The target is an MmcQ/YjbR family DNA-binding protein from a Chloroflexota bacterium, and the sequence here may be just one domain of it.

Target sequence: MTDRSNGHGPSDLAAAVELAVAGLDDVERREAESAVEFARAGRVFAVVEGQSASYRLTPAVARAALGTPDTTPSQRGSDWVTFRPLTLDRFALDRAIAWLESAWRKAAT

The binder is a 69-residue minibinder made of three helices.

Starting binder sequence: MEEYEKVLDELYEKFFKIFDEQRKIGGKNYKKPSKLIKFIVELFEMLEEAYEKNDIEELKKVKKAIKKL

Predicted complex (target, then binder):
């Protein structure tokens, strides 16, 4: 068994999401086998898995997100968007954090 | 209802125009304030909430904010 997967730390996206979550109130962090889930009031609003992050967004925000690169619909639900940036430049980072905060606000309700 | 959809379409057009301008620049000259994307996302949310609550005053505020983008 090679250790290639074990030799990689968290992705840059995962690290960015974790750092941003630390600034948000009332977030529950749940580790699963291959993913880290973030919930507010028992509602999962974001999931980090490998080099992708998935966000539960309002319909209008989700539609806007899907018009940008590196986004796809998610099997988690119709309002979920998966973001898998090839390069985490400033513009990708701004999107990732904006969607995280939007998902966190949506989860309050 | 038709006012909400008109304002929503305007916001989509502004968002995609801003995004497309940033994509053409690449990463080397990204000069828009880092809060711009967050602000636009918040406008989508405010517009949706105004519609759900039939809050005409909030709709007017969002409409004004969109014009200043």
């Amino acid at each position: 068994m090679t250790d290639r997967s074990n030799g990689h730390g968290p992705s840059d996206l995962a690290a960015a999401v974790e750092l941003a979550v630390a600034g948000l109130d009332d977030v529950e962090r749940r580790e699963a086998e291959s993913a880290v889930e973030f919930a507010r009031a028992g509602r999962v609003f974001a999931v980090v898995e490998g080099q992708s992050a998935s966000y539960r967004l309002t319909p209008a925000v989700a539609r806007a997100a899907l018009g940008t690169p590196d986004t796809t619909p998610s099997q988690r639900g119709s309002d979920w968007v998966t973001f898998r940036p090839l390069t985490l430049d400033r513009f990708a980072l701004d999107r990732a954090i904006a969607w995280l905060e939007s998902a966190w606000r949506k989860a309050a309700t | 209802m038709e006012e909400y959809e008109k304002v929503l379409d305007e916001l989509y057009e502004k968002f995609f125009k801003i995004f497309d301008e940033q994509r053409k620049i690449g990463g080397k000259n990204y000069k828009k304030p880092s809060k711009l994307i967050k602000f636009i996302v918040e406008l989508f949310e405010m517009l949706e909430e105004a519609y759900e609550k039939n809050d005409i005053e909030e709709l007017k505020k969002v409409k004004k904010a969109i014009k200043k983008l």

Nothing here was tested for binding at the bench: the structures, and the verdicts on each swap, all come from a structure prediction model.

In the starting model, helices 1 and 2 of the binder lie across two stretches of the target, one running from T58 to T68 and the other from D89 to R105. Binder helix 1 contributes aromatics: Y12, F15 and F16 sit over target A60, R63, A64 and G67, while F19 reaches target T68, P69, F91 and R95. Binder helix 2 mixes greasy and charged residues. V41 and F44 cover target A60, V61 and A64, K38 pairs with target E101, and E42 and E45 both pair with target R105. Near the end of that helix, the E48 side chain hydrogen-bonds to target T58 and to the backbone of target A60. Between the helices, loop residue Y30 touches target R90 and F91 and hydrogen-bonds to target D94. Helix 3 has no listed contact with the target.

Each trial below is compared with the best design so far, which at first is this starting binder.

## Trial 1: F19L and F44Q

With F19 turned into leucine and F44 into glutamine, the modelled interface deteriorates, so the starting binder remains the best design so far. The binder also settles in a different pose. L19 leaves target T68, P69, F91 and R95 and lands against target A15, A16 and L19, while Q44 gives up target A60, V61 and A64 for a hydrogen bond to target D94. A likely factor is that glutamine is too polar for the greasy patch F44 was covering. Since the swaps came together, the blame can't be divided.

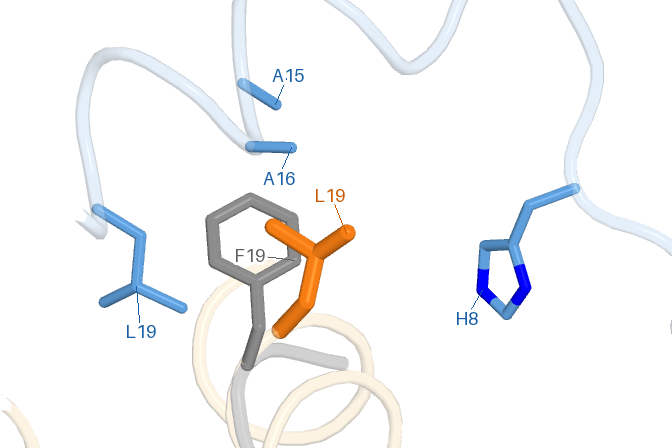
F19L close up, with the old binder laid onto the new pose: old side chain gray, new one orange, and target residues H8, A15, A16 and L19 blue. Dashes in these pictures mark polar contacts in a single prediction; some don't hold up in repeat predictions, and the text doesn't count them.

## Trial 2: E48M

Replacing E48 with methionine makes the modelled interface deteriorate badly, and the swap is dropped. E48 was hydrogen-bonding through its side chain to target T58 and to the backbone of target A60. With M48, the model no longer settles on a trustworthy arrangement, so there are no new contacts to read. Methionine is close to glutamate in length but has no charge and can't replace those hydrogen bonds, which probably explains much of the damage.

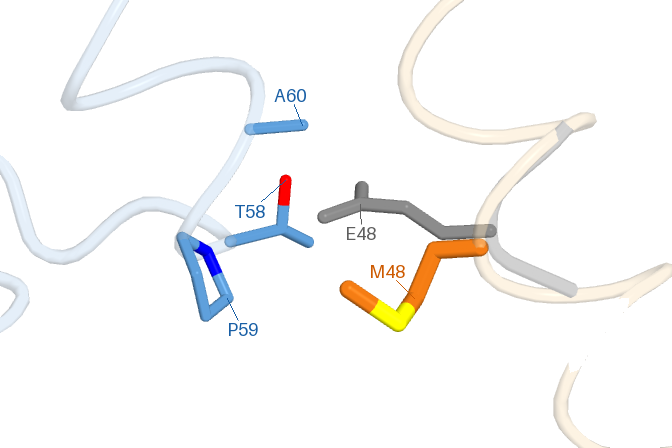
E48M close up, with target residues T58, P59 and A60.

## Trial 3: K38E

K38, on binder helix 2, becomes glutamate, and the modelled interface stays about where it was. The swap is not carried forward. K38 had a salt bridge with target E101 and rested against target I97 and A98; E38 instead puts a negative charge near the negative E101. That ought to be unfavorable, so the flat result suggests this one charge pair carries little weight in the prediction.

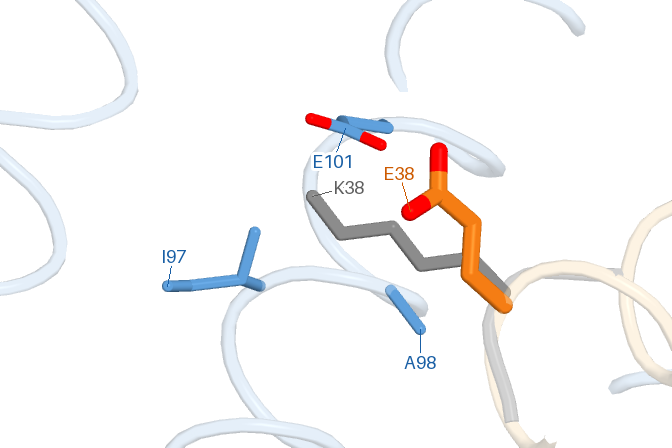
K38E close up, with target residues I97, A98 and E101.

## Trial 4: V41A and E45Q

Here V41 shrinks to alanine and E45 loses its charge as glutamine. The modelled interface deteriorates severely, and the starting binder stays in place. V41 had been touching target V61, while E45 had a hydrogen bond to target S102 and a salt bridge with target R105. The variant has no dependable pose, so its contacts can't be compared. Glutamine can still hydrogen-bond but can't form a salt bridge, which may matter here, though the smaller side chain at 41 could be just as responsible.

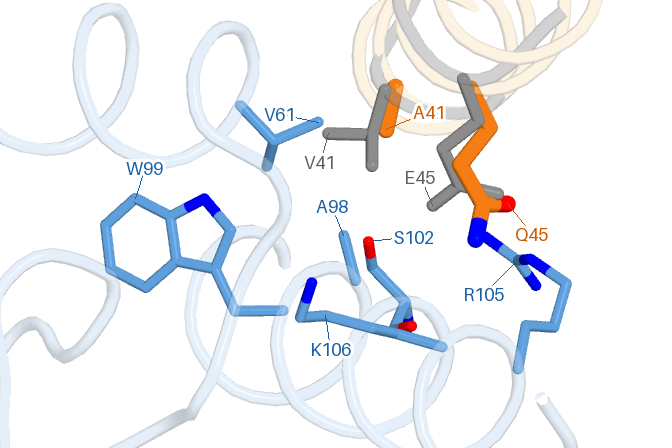
E45Q and V41A close up, with the variant laid onto the earlier design's pose and target residues V61, A98, W99, S102, R105 and K106 drawn.

## Trial 5: V41H

V41 becomes histidine, on its own this time, and the modelled interface deteriorates. The swap is set aside. H41 trades target V61 for target A98 and picks up a hydrogen bond to target W99, while nearby binder residue I37 loses its contact with target F91. So a new hydrogen bond doesn't pay for the change. The likely reason is that a bulkier, more polar ring suits this spot less well than a compact greasy side chain.

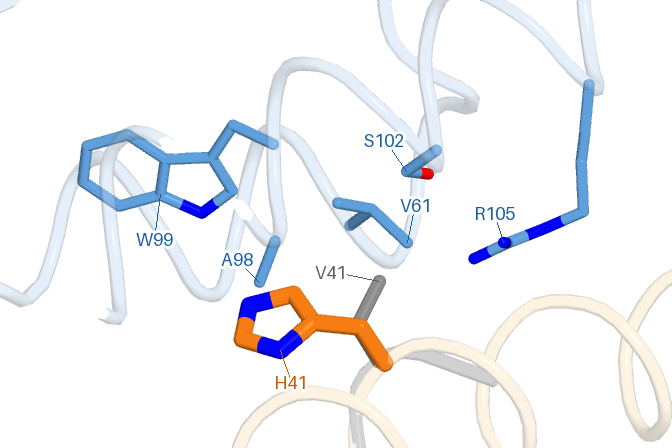
V41H close up, with target residues V61, A98, W99, S102 and R105.

## Trial 6: E3L and E48D

E3 becomes leucine and E48 becomes aspartate, and the modelled interface improves. This double variant is now the best design so far. Residue 3 has no steady contact with the target before or after. D48 keeps both of E48's hydrogen bonds, to target T58 and to the backbone of target A60, and now also rests against T58 and P59 as well as A60. Aspartate keeps the acid on a shorter side chain, which may let it sit closer here. E3L was never separated from it, so D48 can't take all the credit.

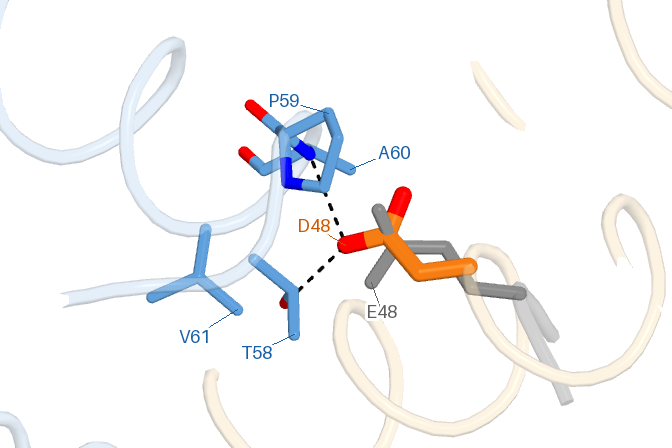
E48D close up, with target residues T58, P59, A60 and V61.

## Trial 7: F44L

On the new background, F44 becomes leucine, and the modelled interface deteriorates. F44 stays. L44 still touches target A60 and V61 but no longer reaches target A64, and the salt bridge between binder E42 and target R105 disappears from the model too. Leucine is greasy but smaller than phenylalanine and has no ring, so it probably covers this patch less completely.

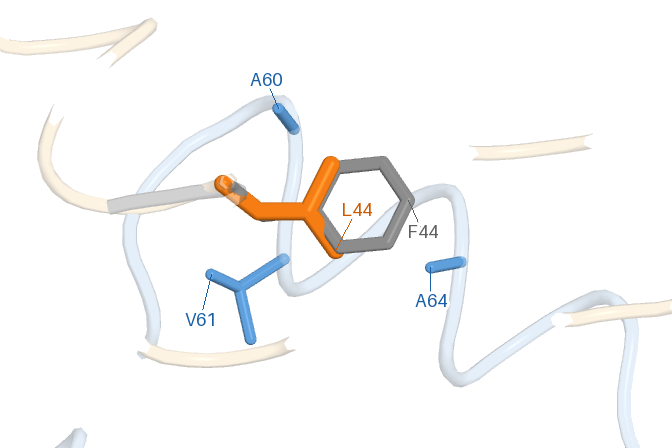
F44L close up, with target residues A60, V61 and A64.

## Trial 8: E45K

E45 becomes lysine, reversing its charge, and the modelled interface collapses to a far worse result. The swap is rejected. E45 had been hydrogen-bonded to target S102 and paired with target R105. No reliable placement comes back for K45. The simplest inference is charge: a positive side chain facing the positive R105 replaces an attraction with a repulsion.

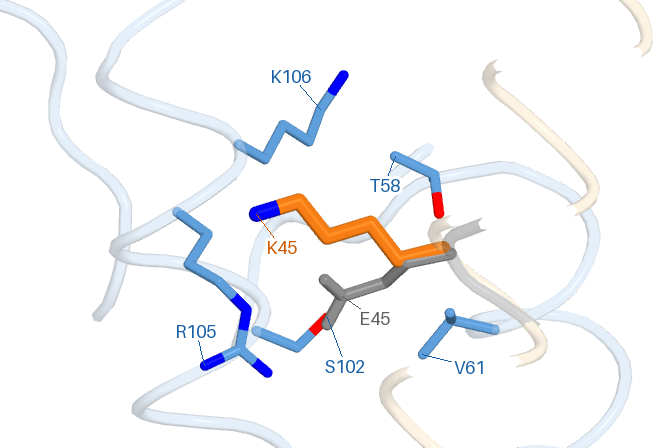
E45K close up, with the variant laid onto the earlier design's pose and target residues T58, V61, S102, R105 and K106 drawn.

## Trial 9: Y30F

Loop residue Y30 loses its hydroxyl and becomes phenylalanine, with essentially no change in the modelled interface. The swap isn't kept. In the best design so far, Y30 only grazes target R90, without the hydrogen bond to target D94 seen in the starting model. F30 makes firmer contact with R90. With no hydrogen bond left to lose, the hydroxyl is probably dispensable here.

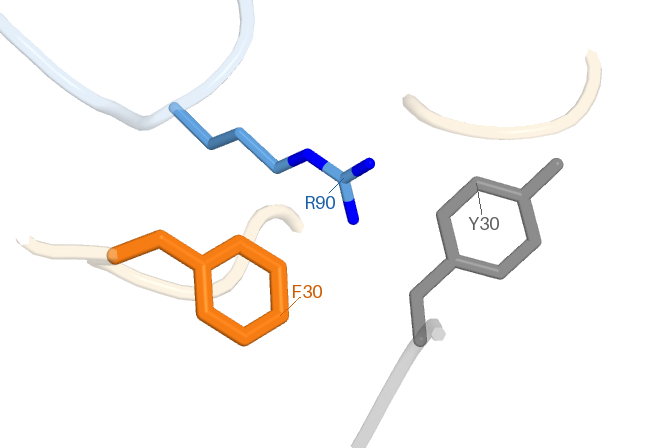
Y30F close up, with the old binder laid onto the new pose and target residue R90 drawn.

## Trial 10: F19M and K63L

F19 becomes methionine and K63, out on helix 3, becomes leucine. The modelled interface holds steady, and neither swap is carried forward. M19 keeps target T68 and F91 but gives up target P69, while residue 63 has no steady contact with the target in either version. Methionine is also greasy and fairly long, which may be why it stands in tolerably for the ring.

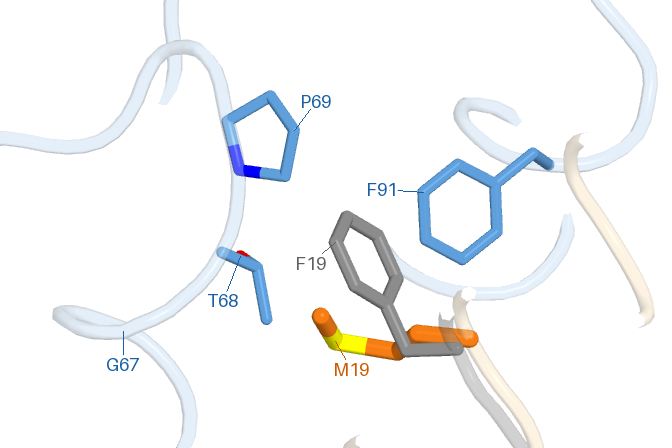
F19M close up, with target residues G67, T68, P69 and F91.

## Trial 11: F16R, Q22E and F44P

Three swaps go in together: F16 to arginine, Q22 to glutamate and F44 to proline. The modelled interface deteriorates, leaving the best design so far unchanged. R16 swaps its contacts with target G67 and T68 for a hydrogen bond to the backbone of G67, E22 loses target F91, and P44 loses target A64. Elsewhere, binder D9 gains a salt bridge with target R63, but binder K38 loses its own with target E101, and V41 lets go of target V61. Removing two aromatic rings from a largely greasy contact surface is a plausible cause, though the trial can't say which swap hurts most.

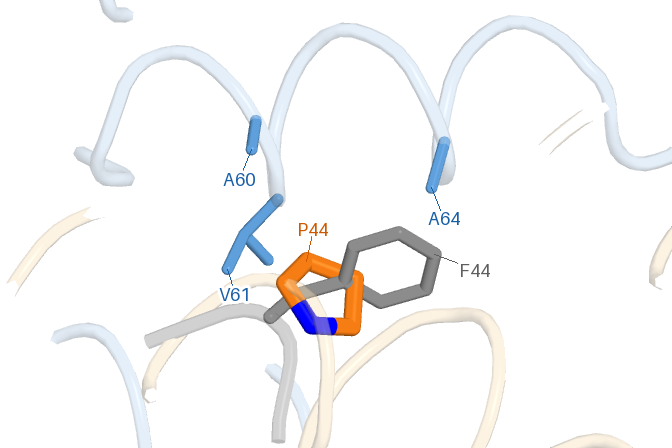
F44P close up, with target residues A60, V61 and A64.

## Trial 12: L8K, K38H and F44Y

L8 becomes lysine, K38 becomes histidine and F44 becomes tyrosine, and the modelled interface deteriorates drastically. All three are discarded. Y44 still reaches target A60, V61 and A64, and H38 exchanges its salt bridge with target E101 for a hydrogen bond. K8 loses the slight contact L8 had with target A60 and R63, and the salt bridge from binder E42 to target R105 is gone. These are modest losses for so large a drop, so the contacts don't really explain it.

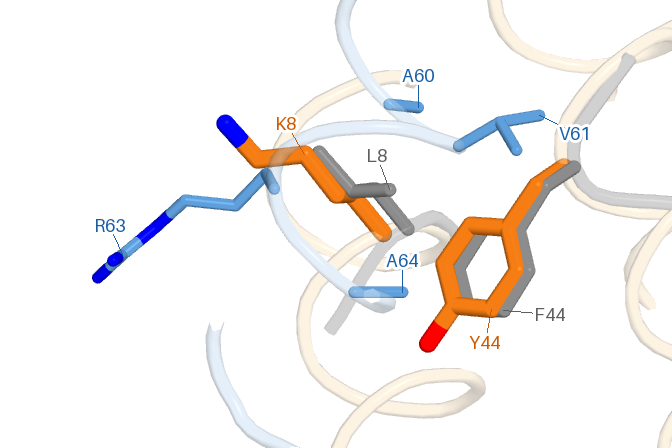
F44Y and L8K close up, with target residues A60, V61, R63 and A64.

## Trial 13: K38R

K38 becomes arginine, one positive residue for another, and the modelled interface is practically unchanged. Lysine stays for now. R38 keeps the salt bridge with target E101 but drops the contact with target A98. Preserving the charge probably makes this a near-neutral exchange, in keeping with the tolerance already seen at this position.

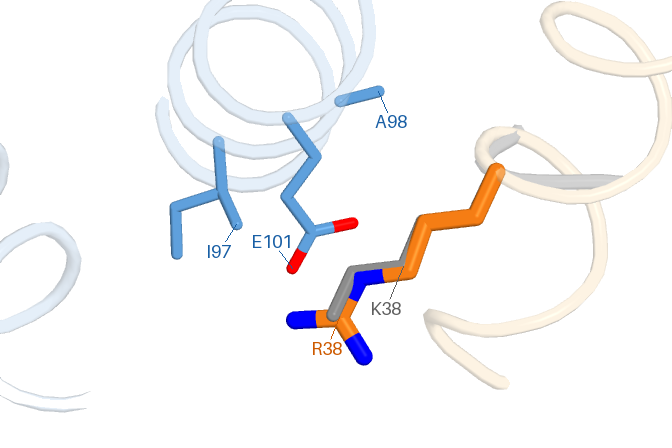
K38R close up, with target residues I97, A98 and E101.

## Trial 14: F19Y and D48S

F19 gains a hydroxyl as tyrosine, and D48 becomes serine. The modelled interface deteriorates heavily, so neither swap survives. D48 had been hydrogen-bonded to target T58 and to the backbone of target A60, and F19 had been against target T68, P69 and F91. The variant gives no pose worth trusting. Serine can hydrogen-bond but lacks the acid's charge, so losing that acid is a reasonable suspect, with F19Y not cleared.

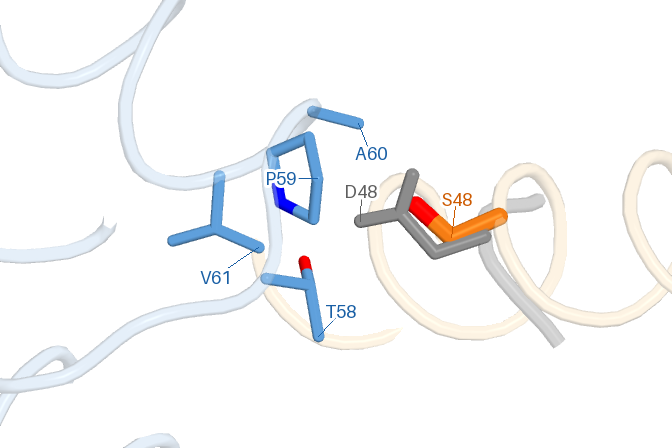
D48S close up, with target residues T58, P59, A60 and V61.

## Trial 15: Y12F and F44R

Y12 becomes phenylalanine and F44 becomes arginine, and the modelled interface is far worse. The best design so far stands. Y12 had been resting on target R63 and A64, and F44 on target A60, V61 and A64. Again the model finds no convincing pose. Placing a positive charge against the greasy A60, V61 and A64 patch is the likelier problem, but Y12F was not tested separately.

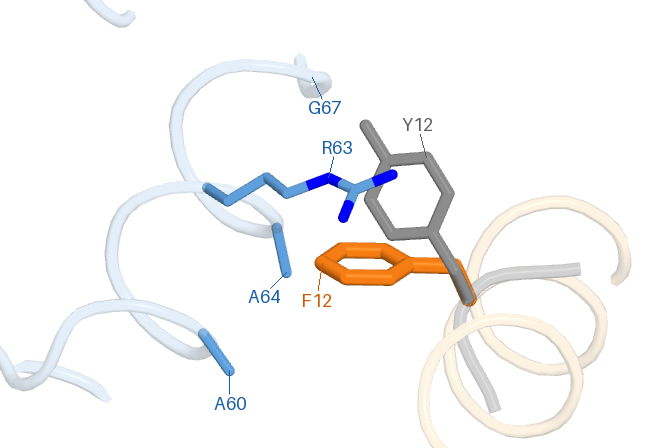
Y12F close up, with the variant laid onto the earlier design's pose and target residues A60, R63, A64 and G67 drawn.

## Trial 16: F19L, Y30F and K38R

F19 becomes leucine, Y30 phenylalanine and K38 arginine, and together they improve the modelled interface. This triple variant becomes the best design so far. L19 keeps target T68 but gives up P69 and F91, F30 now rests against target F91, and R38 holds the salt bridge with target E101. Y30F and K38R each made little difference alone, and F19L has not been tried alone, so the gain belongs to the set. The greasy contact between F30 and F91 may contribute.

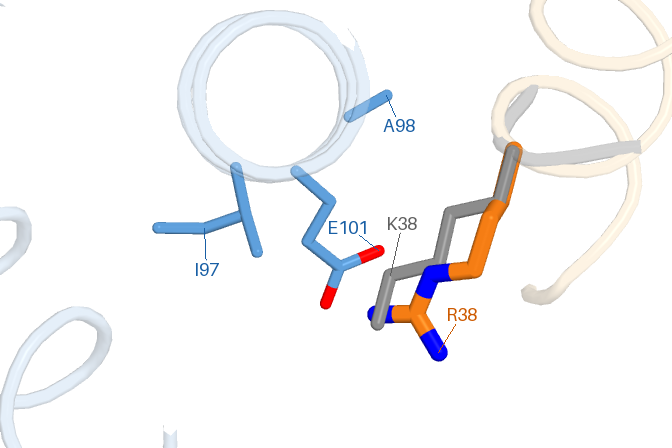
K38R close up, with target residues I97, A98 and E101.

## Trial 17: E42V

E42, on binder helix 2, becomes valine, and the modelled interface improves again. The swap is kept. E42 had been lying against target R105, and V42 has only a marginal contact with it. Swapping an acid for a greasy residue beside an arginine would not normally look promising, and the listed contacts don't explain the gain. Binder E45 still pairs with R105 in the resulting model, so that arginine is not left without a partner.

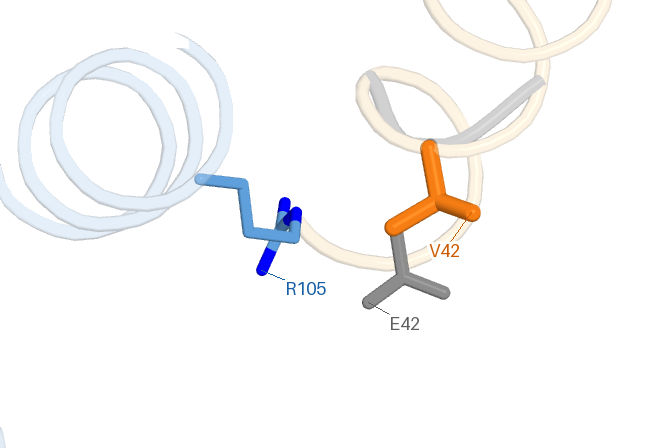
E42V close up, with target residue R105.

## Where it ends up

The overall best is the design from trial 17, which carries E3L, F19L, Y30F, K38R, E42V and E48D. Its modelled interface is far better than the starting binder's, and the predicted pose is a confident one.

Final binder sequence: MELYEKVLDELYEKFFKILDEQRKIGGKNFKKPSKLIRFIVVLFEMLDEAYEKNDIEELKKVKKAIKKL

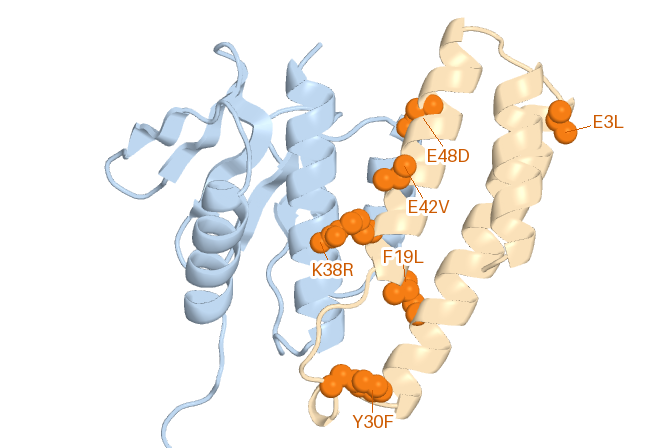
The whole final complex, with the target pale blue, the binder pale orange and the side chains that differ from the start shown as orange spheres.

## What this target wants from a binder

The predictions favor a greasy center with acids at two well-defined points. Over target A60, V61 and A64, binder position 44 wants phenylalanine. Leucine alone is worse, and the glutamine, proline, tyrosine and arginine variants all lost too, though each came with other swaps. Next to it, position 41 favors valine over histidine; alanine was tried only alongside E45Q.

Position 45 should keep its glutamate, facing target S102 and R105. Lysine there is strongly disfavored, and glutamine failed in company with V41A. Position 48 wants an acid that can reach target T58 and the backbone of A60. Aspartate appears in the improved designs, methionine fails alone, and serine failed alongside F19Y.

Other positions are more forgiving. Position 38 accepts lysine, arginine or even glutamate with little change, so target E101 is a weak place to look for gains. Position 19 can be leucine or methionine in some combinations, and position 30 takes phenylalanine at no evident cost. At position 42, valine beats glutamate, a reminder that not every acid near target R105 is helping.

On helix 1, Y12, F15 and F16 remain in the final model over target R63, A64, G67 and T68. Keeping them is the cautious choice, since Y12 and F16 were changed only in losing combinations and F15 was never changed. Above all, the predictions advise against putting polar or charged side chains on the A60, V61 and A64 patch, or a positive charge opposite R105.